# Tuning a minibinder against an Acidovorax lipocalin-like protein

The binder covered a stretch of β-strands and neighboring loops on a lipocalin-like protein from an unclassified Acidovorax, a surface mixing hydrophobic side chains with polar and charged ones. The 94-residue minibinder laid its second helix across this surface, with further contacts from its loops, a strand and other helices.

Target sequence: MNRIAYSRWLLAVLCIAPCAQAATPDPALLGCWRATAIVLHTVDGQKLEDRSGRCTLQFKEEQLDSTCRTSHGLATTTYRYQVVRPQVYATTLAGSTVRAEMTTTTREYAYRIEGDQLHTATVAPAAAPAASAATPRTETDATKVPCP

Starting binder: DRLRRLRTLVEFPPEEYAQIQAAVDSALDVTYTVNPDDDTVTLRIRGRTETLTAAQLRERIRRAPGLEALALGFVAMQLSGISARELLERLERE

Structure prediction before any mutation:
């Protein structure tokens, strides 16, 4: 009795809870994108632009990989990501081949997909508009490409 | 002013360093090879080649114009295995 009741109860709860928590990521994001333009805005208002096509993004279900060709070789940064509201995903750094301080900071990116074109931009926190003007921002234009 | 470019690097989240490096490498046509036998790096920036130790890299960064300071900074971090903040702190104390 108890073992059968526990199994059916756990299965029913898992189906309800995982289905609600395991919402499919935006299918339009899934796959690989070559960055055709990256614009980095410094805190002091300067820009650094890259149009070389050296960086590629890969969106999986819960993992985002950013891979760039550099003079040192391929540099890969891995994030856990989740679409947190319409046209916004949040990322947390999960790993990097570039030596860097690991952080638990979550960053949000607004995104827009039009056919094979993706645009993303850093979202300024709504609670601190003055602080967002003091933070660096990144914008990316990318084109859908086959995954390796 | 001479370290301004490196301070800009430290202000970015570290996860964006690969994108910054790619942009700088593209703009300056950077390549380099680490020479492990004598702890030097041979680097080429805009067609000029030089071989430097970690200490020579740090001195070179202080004189570097524009984006070249970032390019040398990434190489110095790789050669010495240190963070951008650690590199900047060393350069500011010297």
């Amino acid at each position: 009795m108890n073992r059968i009741a526990y199994s059916r109860w756990l299965l029913a709860v898992l189906c309800i809870a995982p289905c609600a928590q395991a919402a499919t990521p935006d299918p339009a994001l899934l796959g690989c994108w070559r960055a055709t333009a990256i614009v980095l805005h410094t805190v002091d208002g300067q820009k650094l632009e890259d149009r070389s096509g050296r960086c590629t993004l890969q969106f999986k279900e819960e993992q985002l990989d950013s891979t760039c060709r550099t003079s040192h070789g391929l540099a890969t940064t891995t994030y856990r990501y989740q679409v947190v509201r319409p046209q916004v995903y949040a990322t947390t750094l999960a790993g990097s081949t570039v030596r860097a301080e690991m952080t638990t900071t979550t960053r949000e990116y607004a995104y827009r997909i039009e056919g094979d074109q993706l645009h993303t931009a850093t979202v300024a926190p709504a609670a601190a508009p003055a602080a967002s003007a003091a933070t660096p921002r990144t914008e990316t234009d990318a084109t859908k490409v086959p995954c390796p | 002013d001479r370290l301004r470019r490196l301070r800009t690097l430290v202000e970015f989240p570290p996860e964006e360093y690969a994108q910054i490096q790619a942009a700088v490498d593209s703009a300056l046509d950077v390549t380099y090879t680490v020479n492990p036998d004598d702890d030097t790096v041979t680097l080429r920036i805009r067609g000029r080649t030089e071989t430097l130790t970690a200490a020579q890299l740090r001195e070179r960064i202080r004189r570097a114009p524009g984006l070249e300071a970032l390019a040398l900074g990434f190489v110095a971090m790789q050669l010495s295995g240190i963070s951008a903040r650690e590199l900047l702190e060393r350069l500011e104390r010297e």

All structures and binding effects described here were computed, not measured. Each candidate was made from the baseline, the best design so far, and compared with it.

## 1. Position 25

The first candidate had tyrosine in place of the binder's Asp25, which rested against the target's Ser71 and hydrogen-bonded to its side chain and backbone. It ranked far worse, and no reliable binding arrangement emerged. A bulky ring probably could not reproduce the carboxylate's close polar fit.

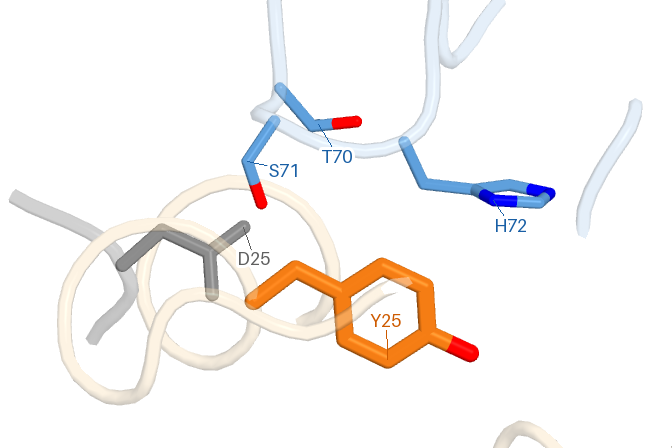
Tyrosine in place of Asp25 near the target's Thr70, Ser71 and His72, with the old side chain gray, the new one orange and target residues blue. Here and below, any dashes link polar atoms that lie close in one sampled model; the text follows the consensus of the predictions, so the two can differ.

## 2. Position 23

Isoleucine went in place of Ala23, which sat against the target's Leu48 and Asp50. Predicted binding was reduced. Isoleucine also reached the target's Leu40 and Glu49, but the binder's Ala18 lost contact with Cys68, and its Asp25 and Tyr32 stopped packing against Ser71. The extra bulk may have nudged the helix out of position.

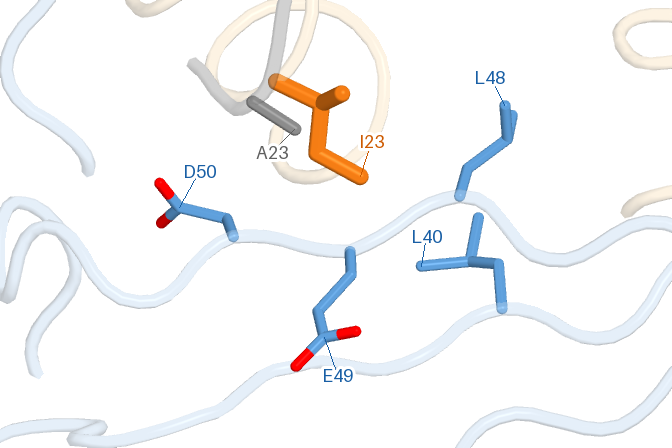
Isoleucine in place of Ala23, with the target's Leu40, Leu48, Glu49 and Asp50.

## 3. Position 84

This candidate carried proline in place of Ala84, a fifth-helix residue with no consistent target contact. The calculation favored it, and Pro84 joined the baseline. Proline made no steady contact either, so any benefit was presumably indirect, perhaps a stiffer backbone where the helix began.

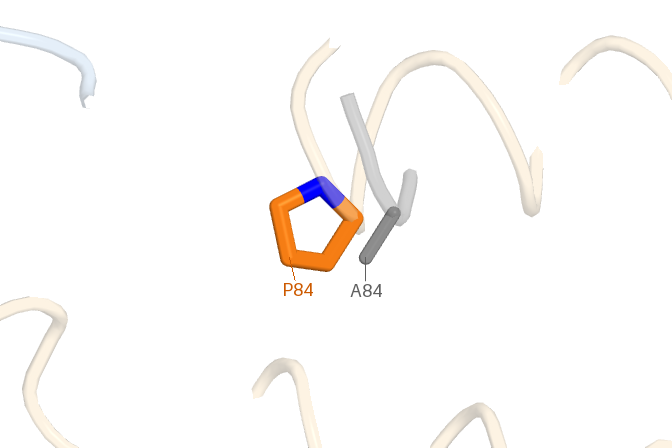
Proline in place of Ala84, with no target residue close enough to draw.

## 4. Position 24

Next came isoleucine in place of Val24, which only grazed the target's Leu48. The candidate ranked worse. Isoleucine grazed the same leucine, so the contacts did not explain the decline.

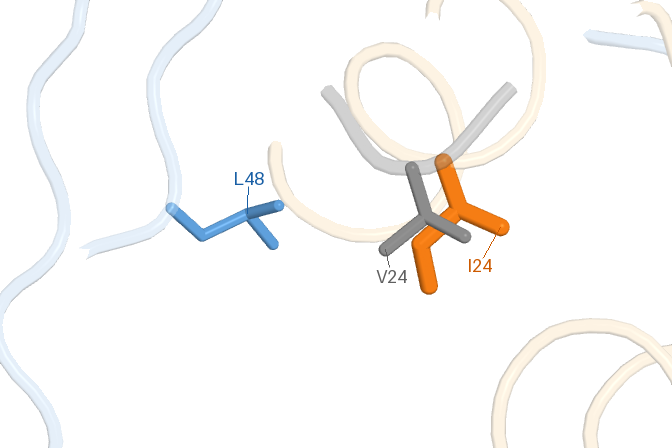
Isoleucine in place of Val24, beside the target's Leu48.

## 5. Positions 25 and 78

Two mutations came together: glycine in place of Asp25, and alanine in place of Gln78 on the fourth helix. The old residues hydrogen-bonded to the target's Ser71 and His72, respectively. The pair was strongly disfavored by the calculation, which found no convincing complex. Removing both polar side chains may have released this target loop, and glycine can also weaken a helix, but the effects could not be separated.

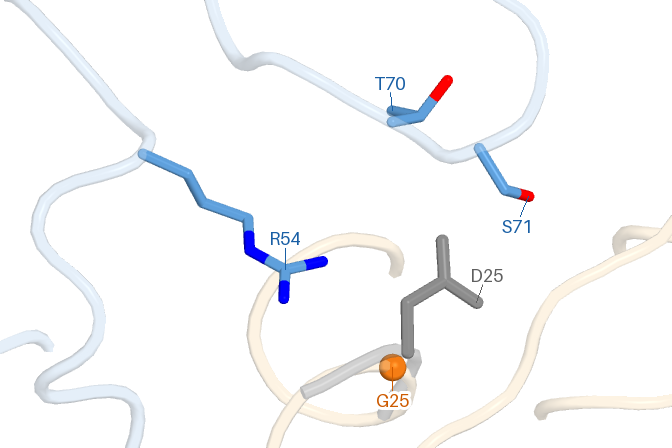
Glycine in place of Asp25, with the target's Arg54, Thr70 and Ser71.

## 6. Position 22

Glutamate was tried in place of Ala22, a second-helix residue lying against the target's Arg54. Predicted binding was greatly reduced, with no dependable placement of the binder. Although glutamate can pair with arginine, there was probably too little room here for a long, charged side chain.

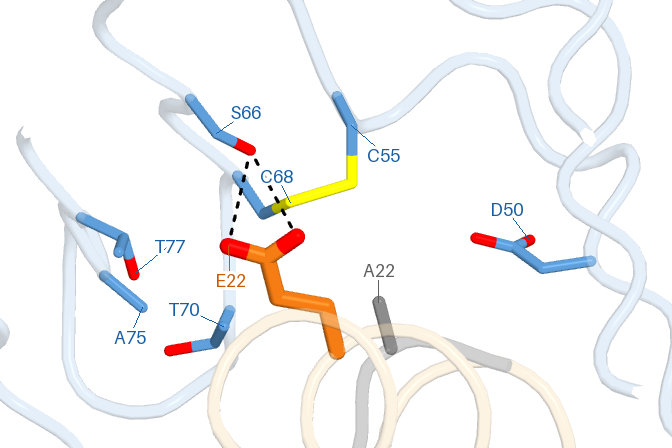
Glutamate in place of Ala22, with target residues including Asp50, Cys55, Ser66 and Cys68.

## 7. Positions 23 and 78

Isoleucine in place of Ala23, which touched the target's Leu48 and Asp50, was combined with arginine in place of Gln78, the hydrogen-bond partner of His72. Together they were predicted to destabilize the complex. Isoleucine again added contacts with Leu40 and Glu49, while arginine touched His72 without the hydrogen bond. Since isoleucine had ranked worse alone, arginine was not necessarily to blame.

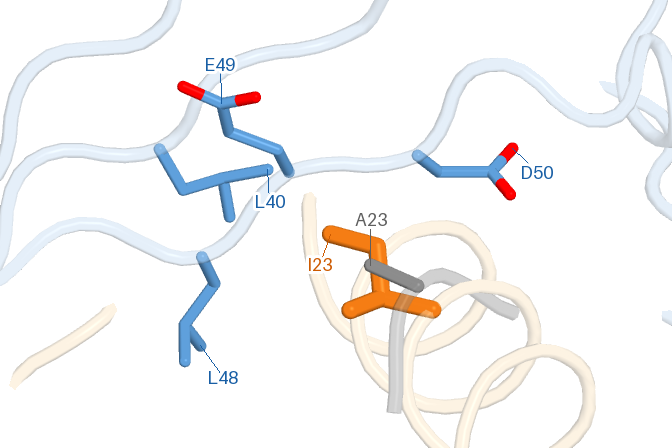
Isoleucine in place of Ala23, near the target's Leu40, Leu48, Glu49 and Asp50.

## 8. Positions 20 and 22

This candidate had phenylalanine in place of Ile20 and tyrosine in place of Ala22, which contacted the target's Leu40 and Arg54, respectively. It ranked far worse and yielded no trustworthy docked structure. The rings likely overcrowded the helix's binding face, though neither was tested alone.

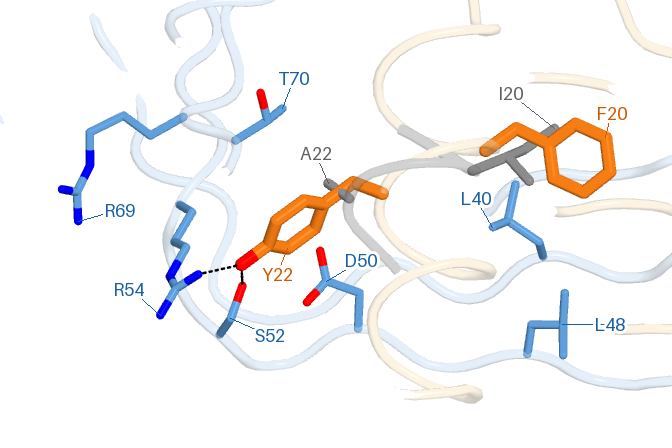
Phenylalanine in place of Ile20 and tyrosine in place of Ala22, with target residues including Leu40, Leu48, Asp50 and Arg54.

## 9. Position 85

Alanine went in place of Arg85, a fifth-helix residue that brushed the target's Glu101. Predicted binding was essentially unchanged, and the baseline stayed. Alanine had no lasting target contact, suggesting that the arginine had contributed little.

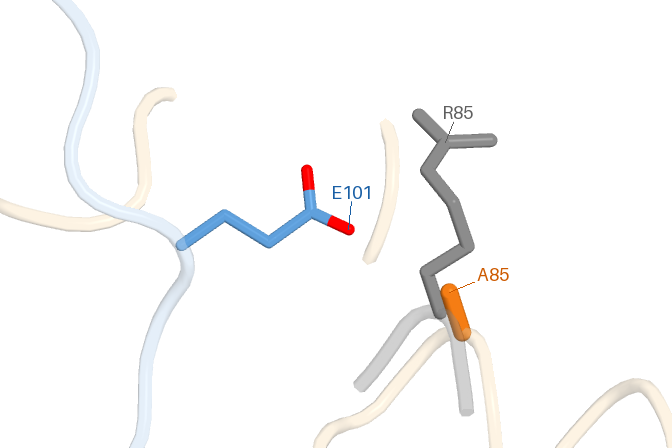
Alanine in place of Arg85, near the target's Glu101.

## 10. Positions 15 and 78

Aspartate in place of Glu15 accompanied glutamate in place of Gln78. Glu15 had packed against the target's Tyr79 with a backbone hydrogen bond, and Gln78 had hydrogen-bonded to His72. The candidate ranked about level with the baseline and was not kept. Asp15 bonded to Tyr79, touched Leu93 and formed a salt bridge with Arg107, while Glu78 only packed against His72. Gains and losses may have canceled.

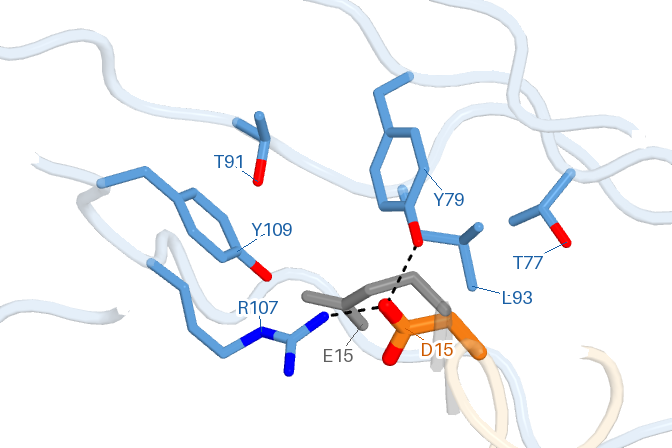
Aspartate in place of Glu15, with target residues including Tyr79, Leu93 and Arg107.

## 11. Position 25

Alanine was put in place of Asp25, the hydrogen-bond partner of the target's Ser71. The calculation heavily disfavored it. Alanine merely skimmed Arg54, and the binder's Glu16, Ala18 and Ser26 lost packing contacts too. Small and large replacements had now both fared poorly, suggesting that aspartate's hydrogen bonds anchored the helix.

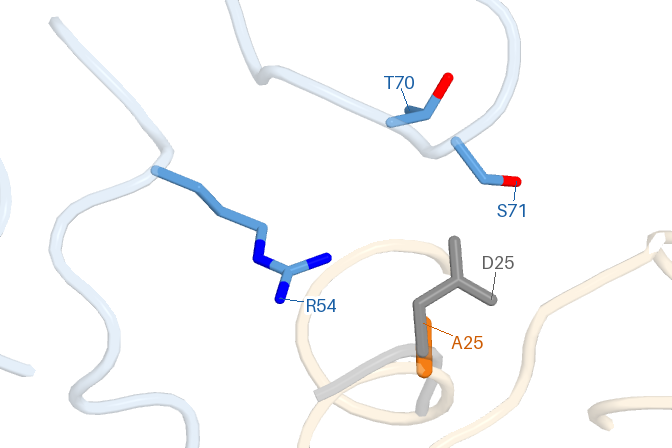
Alanine in place of Asp25, with the target's Arg54, Thr70 and Ser71.

## 12. Position 30

The mutation here was isoleucine in place of Val30, a loop residue nestled against the target's Ser71. Predicted binding was sharply reduced. Isoleucine hardly reached Ser71, and the binder's Ser26 lost the target's Arg54, while its Ser83 lost a hydrogen bond to Glu101. Even one extra carbon may have disturbed the fit around this loop.

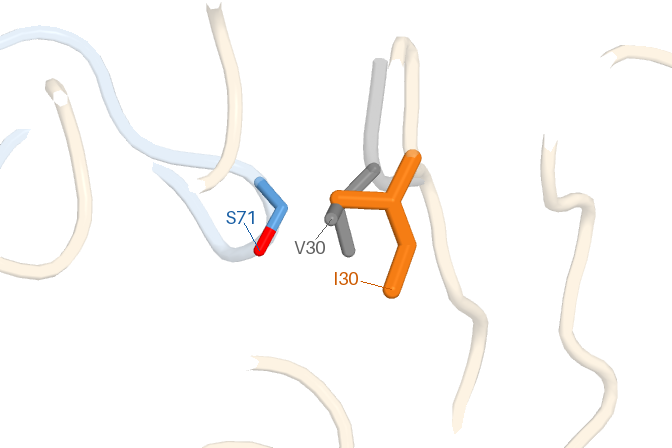
Isoleucine in place of Val30, beside the target's Ser71.

## 13. Positions 16 and 83

This candidate paired aspartate in place of Glu16 with threonine in place of Ser83. Glu16, on the second helix, had hydrogen-bonded to the target's Tyr109 and Thr138, and Ser83, in a loop, to Glu101. The pair was predicted to stabilize the complex, and both entered the baseline.

Asp16 kept the bond to Thr138, touched Leu40 and formed a salt bridge with Arg107, while Thr83 settled against Arg99 and Ala100. The binder's Pro14 and Ile20 gained contacts with Ala100 and Leu48, respectively, although Gln78 lost its hydrogen bond to His72. Closer packing may have helped, but neither mutation could be credited alone.

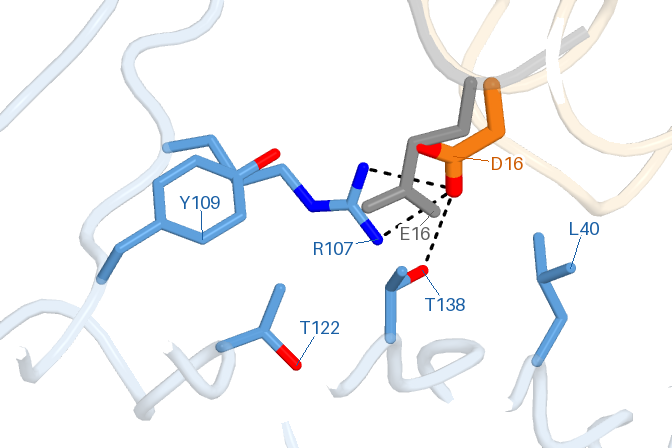
Aspartate in place of Glu16, with target residues including Leu40, Arg107, Tyr109 and Thr138.

## 14. Position 16

Serine went in place of the new Asp16, which engaged the target's Leu40, Arg107 and Thr138. The ranking hardly moved, so aspartate stayed. Serine made only glancing contact with Leu40 and Thr138, but the binder's Glu15 took up a salt bridge with Arg107, possibly compensating.

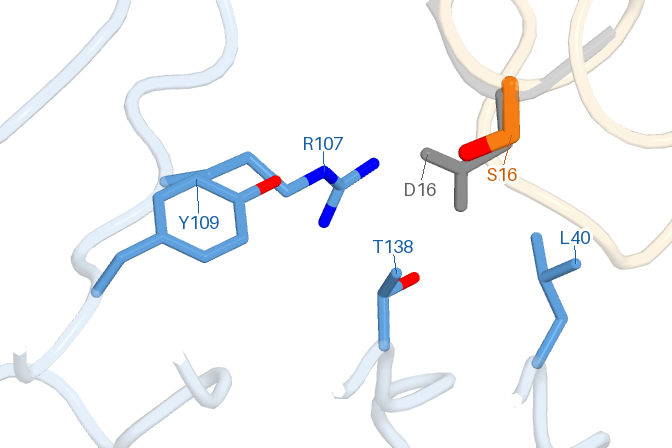
Serine in place of Asp16, with the target's Leu40, Arg107, Tyr109 and Thr138.

## 15. Position 83

Tryptophan was tried in place of Thr83, which lay against the target's Arg99 and Ala100. This was disfavored by the calculation. Tryptophan touched the same residues, but the binder's Phe12, Tyr17 and Arg85 lost contacts with His41, Ala100 and Glu101, respectively. The large ring may have shifted the binder without finding new partners.

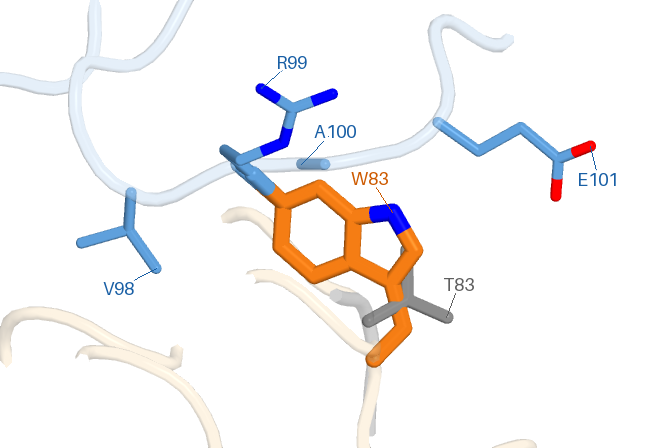
Tryptophan in place of Thr83, with the target's Val98, Arg99, Ala100 and Glu101.

## 16. Position 78

This candidate had histidine in place of Gln78, which by now only packed against the target's His72. Predicted binding improved, and His78 was carried forward. Histidine packed against the same residue, and the binder's Ala18 lost contact with Cys68. One ring may have fitted better against another, though the contacts alone did not show why.

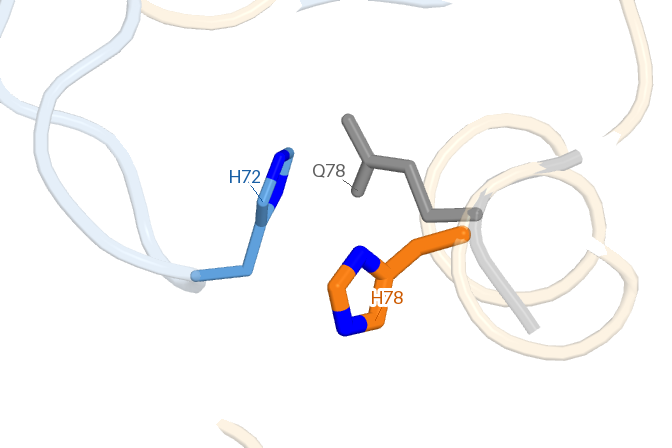
Histidine in place of Gln78, beside the target's His72.

## 17. Position 5

Leucine went in place of Arg5, a first-helix residue hydrogen-bonded to the target's Gln46. The candidate ranked worse. Leucine scarcely met Gln46, though the binder's Ala18 regained Cys68. A hydrophobic side chain may have been ill suited to this polar spot.

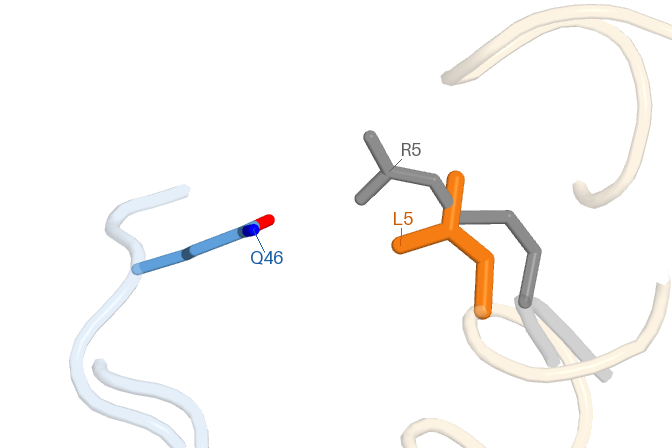
Leucine in place of Arg5, near the target's Gln46.

## 18. Position 5

Aspartate was then put in place of Arg5, the partner of the target's Gln46. Predicted binding was about the same, and arginine remained. Aspartate made no persistent target contact, so the hydrogen bond appeared dispensable, and its loss was unlikely to explain leucine's result by itself.

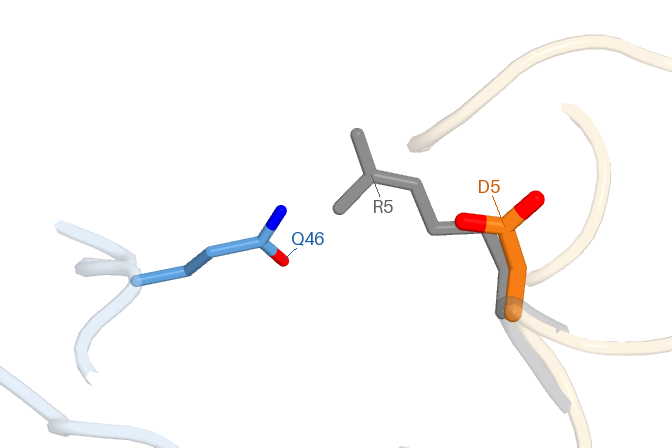
Aspartate in place of Arg5, near the target's Gln46.

## The resulting design

The best design was candidate 16, which differed from the start at Asp16, His78, Thr83 and Pro84. It ranked far better than the starting binder, and its interface was predicted with confidence.

Final binder: DRLRRLRTLVEFPPEDYAQIQAAVDSALDVTYTVNPDDDTVTLRIRGRTETLTAAQLRERIRRAPGLEALALGFVAMHLSGITPRELLERLERE

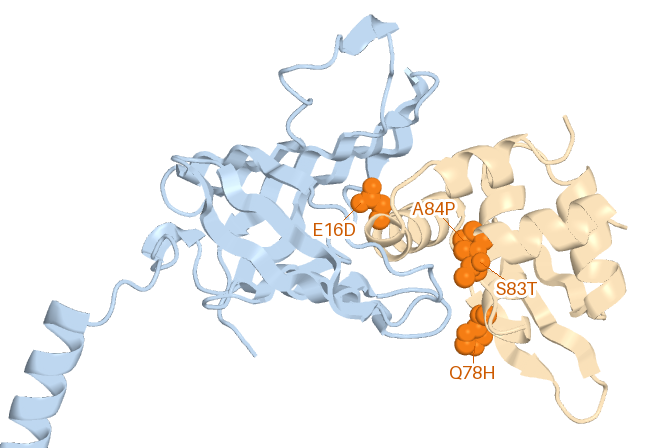
The final complex, with the target pale blue, the binder pale orange and side chains that differ from the start as orange spheres.

## What the target wanted from a binder

The predictions favored a snug second helix anchored at the target's Ser71 by the hydrogen bonds of the binder's Asp25, with Val30 fitting closely nearby. Along that helix, they favored small alanines at 22 and 23 and valine over isoleucine at 24. The binder's Phe12 and Ile20 supplied hydrophobic packing around the target's Leu40 and Leu48, although neither was varied alone.

Elsewhere on the binder, the calculation preferred histidine at 78, against the target's His72, and proline at 84, outside the interface. Aspartate at 16 and threonine at 83 were favored as a pair, though serine served about equally at 16. Position 85 tolerated alanine, and position 5 accepted either charge better than leucine.

Above all, the predictions argued against replacing Asp25 or adding bulk at positions 22, 23, 24 and 30, or a large ring at 83, even when the larger side chain touched more of the target.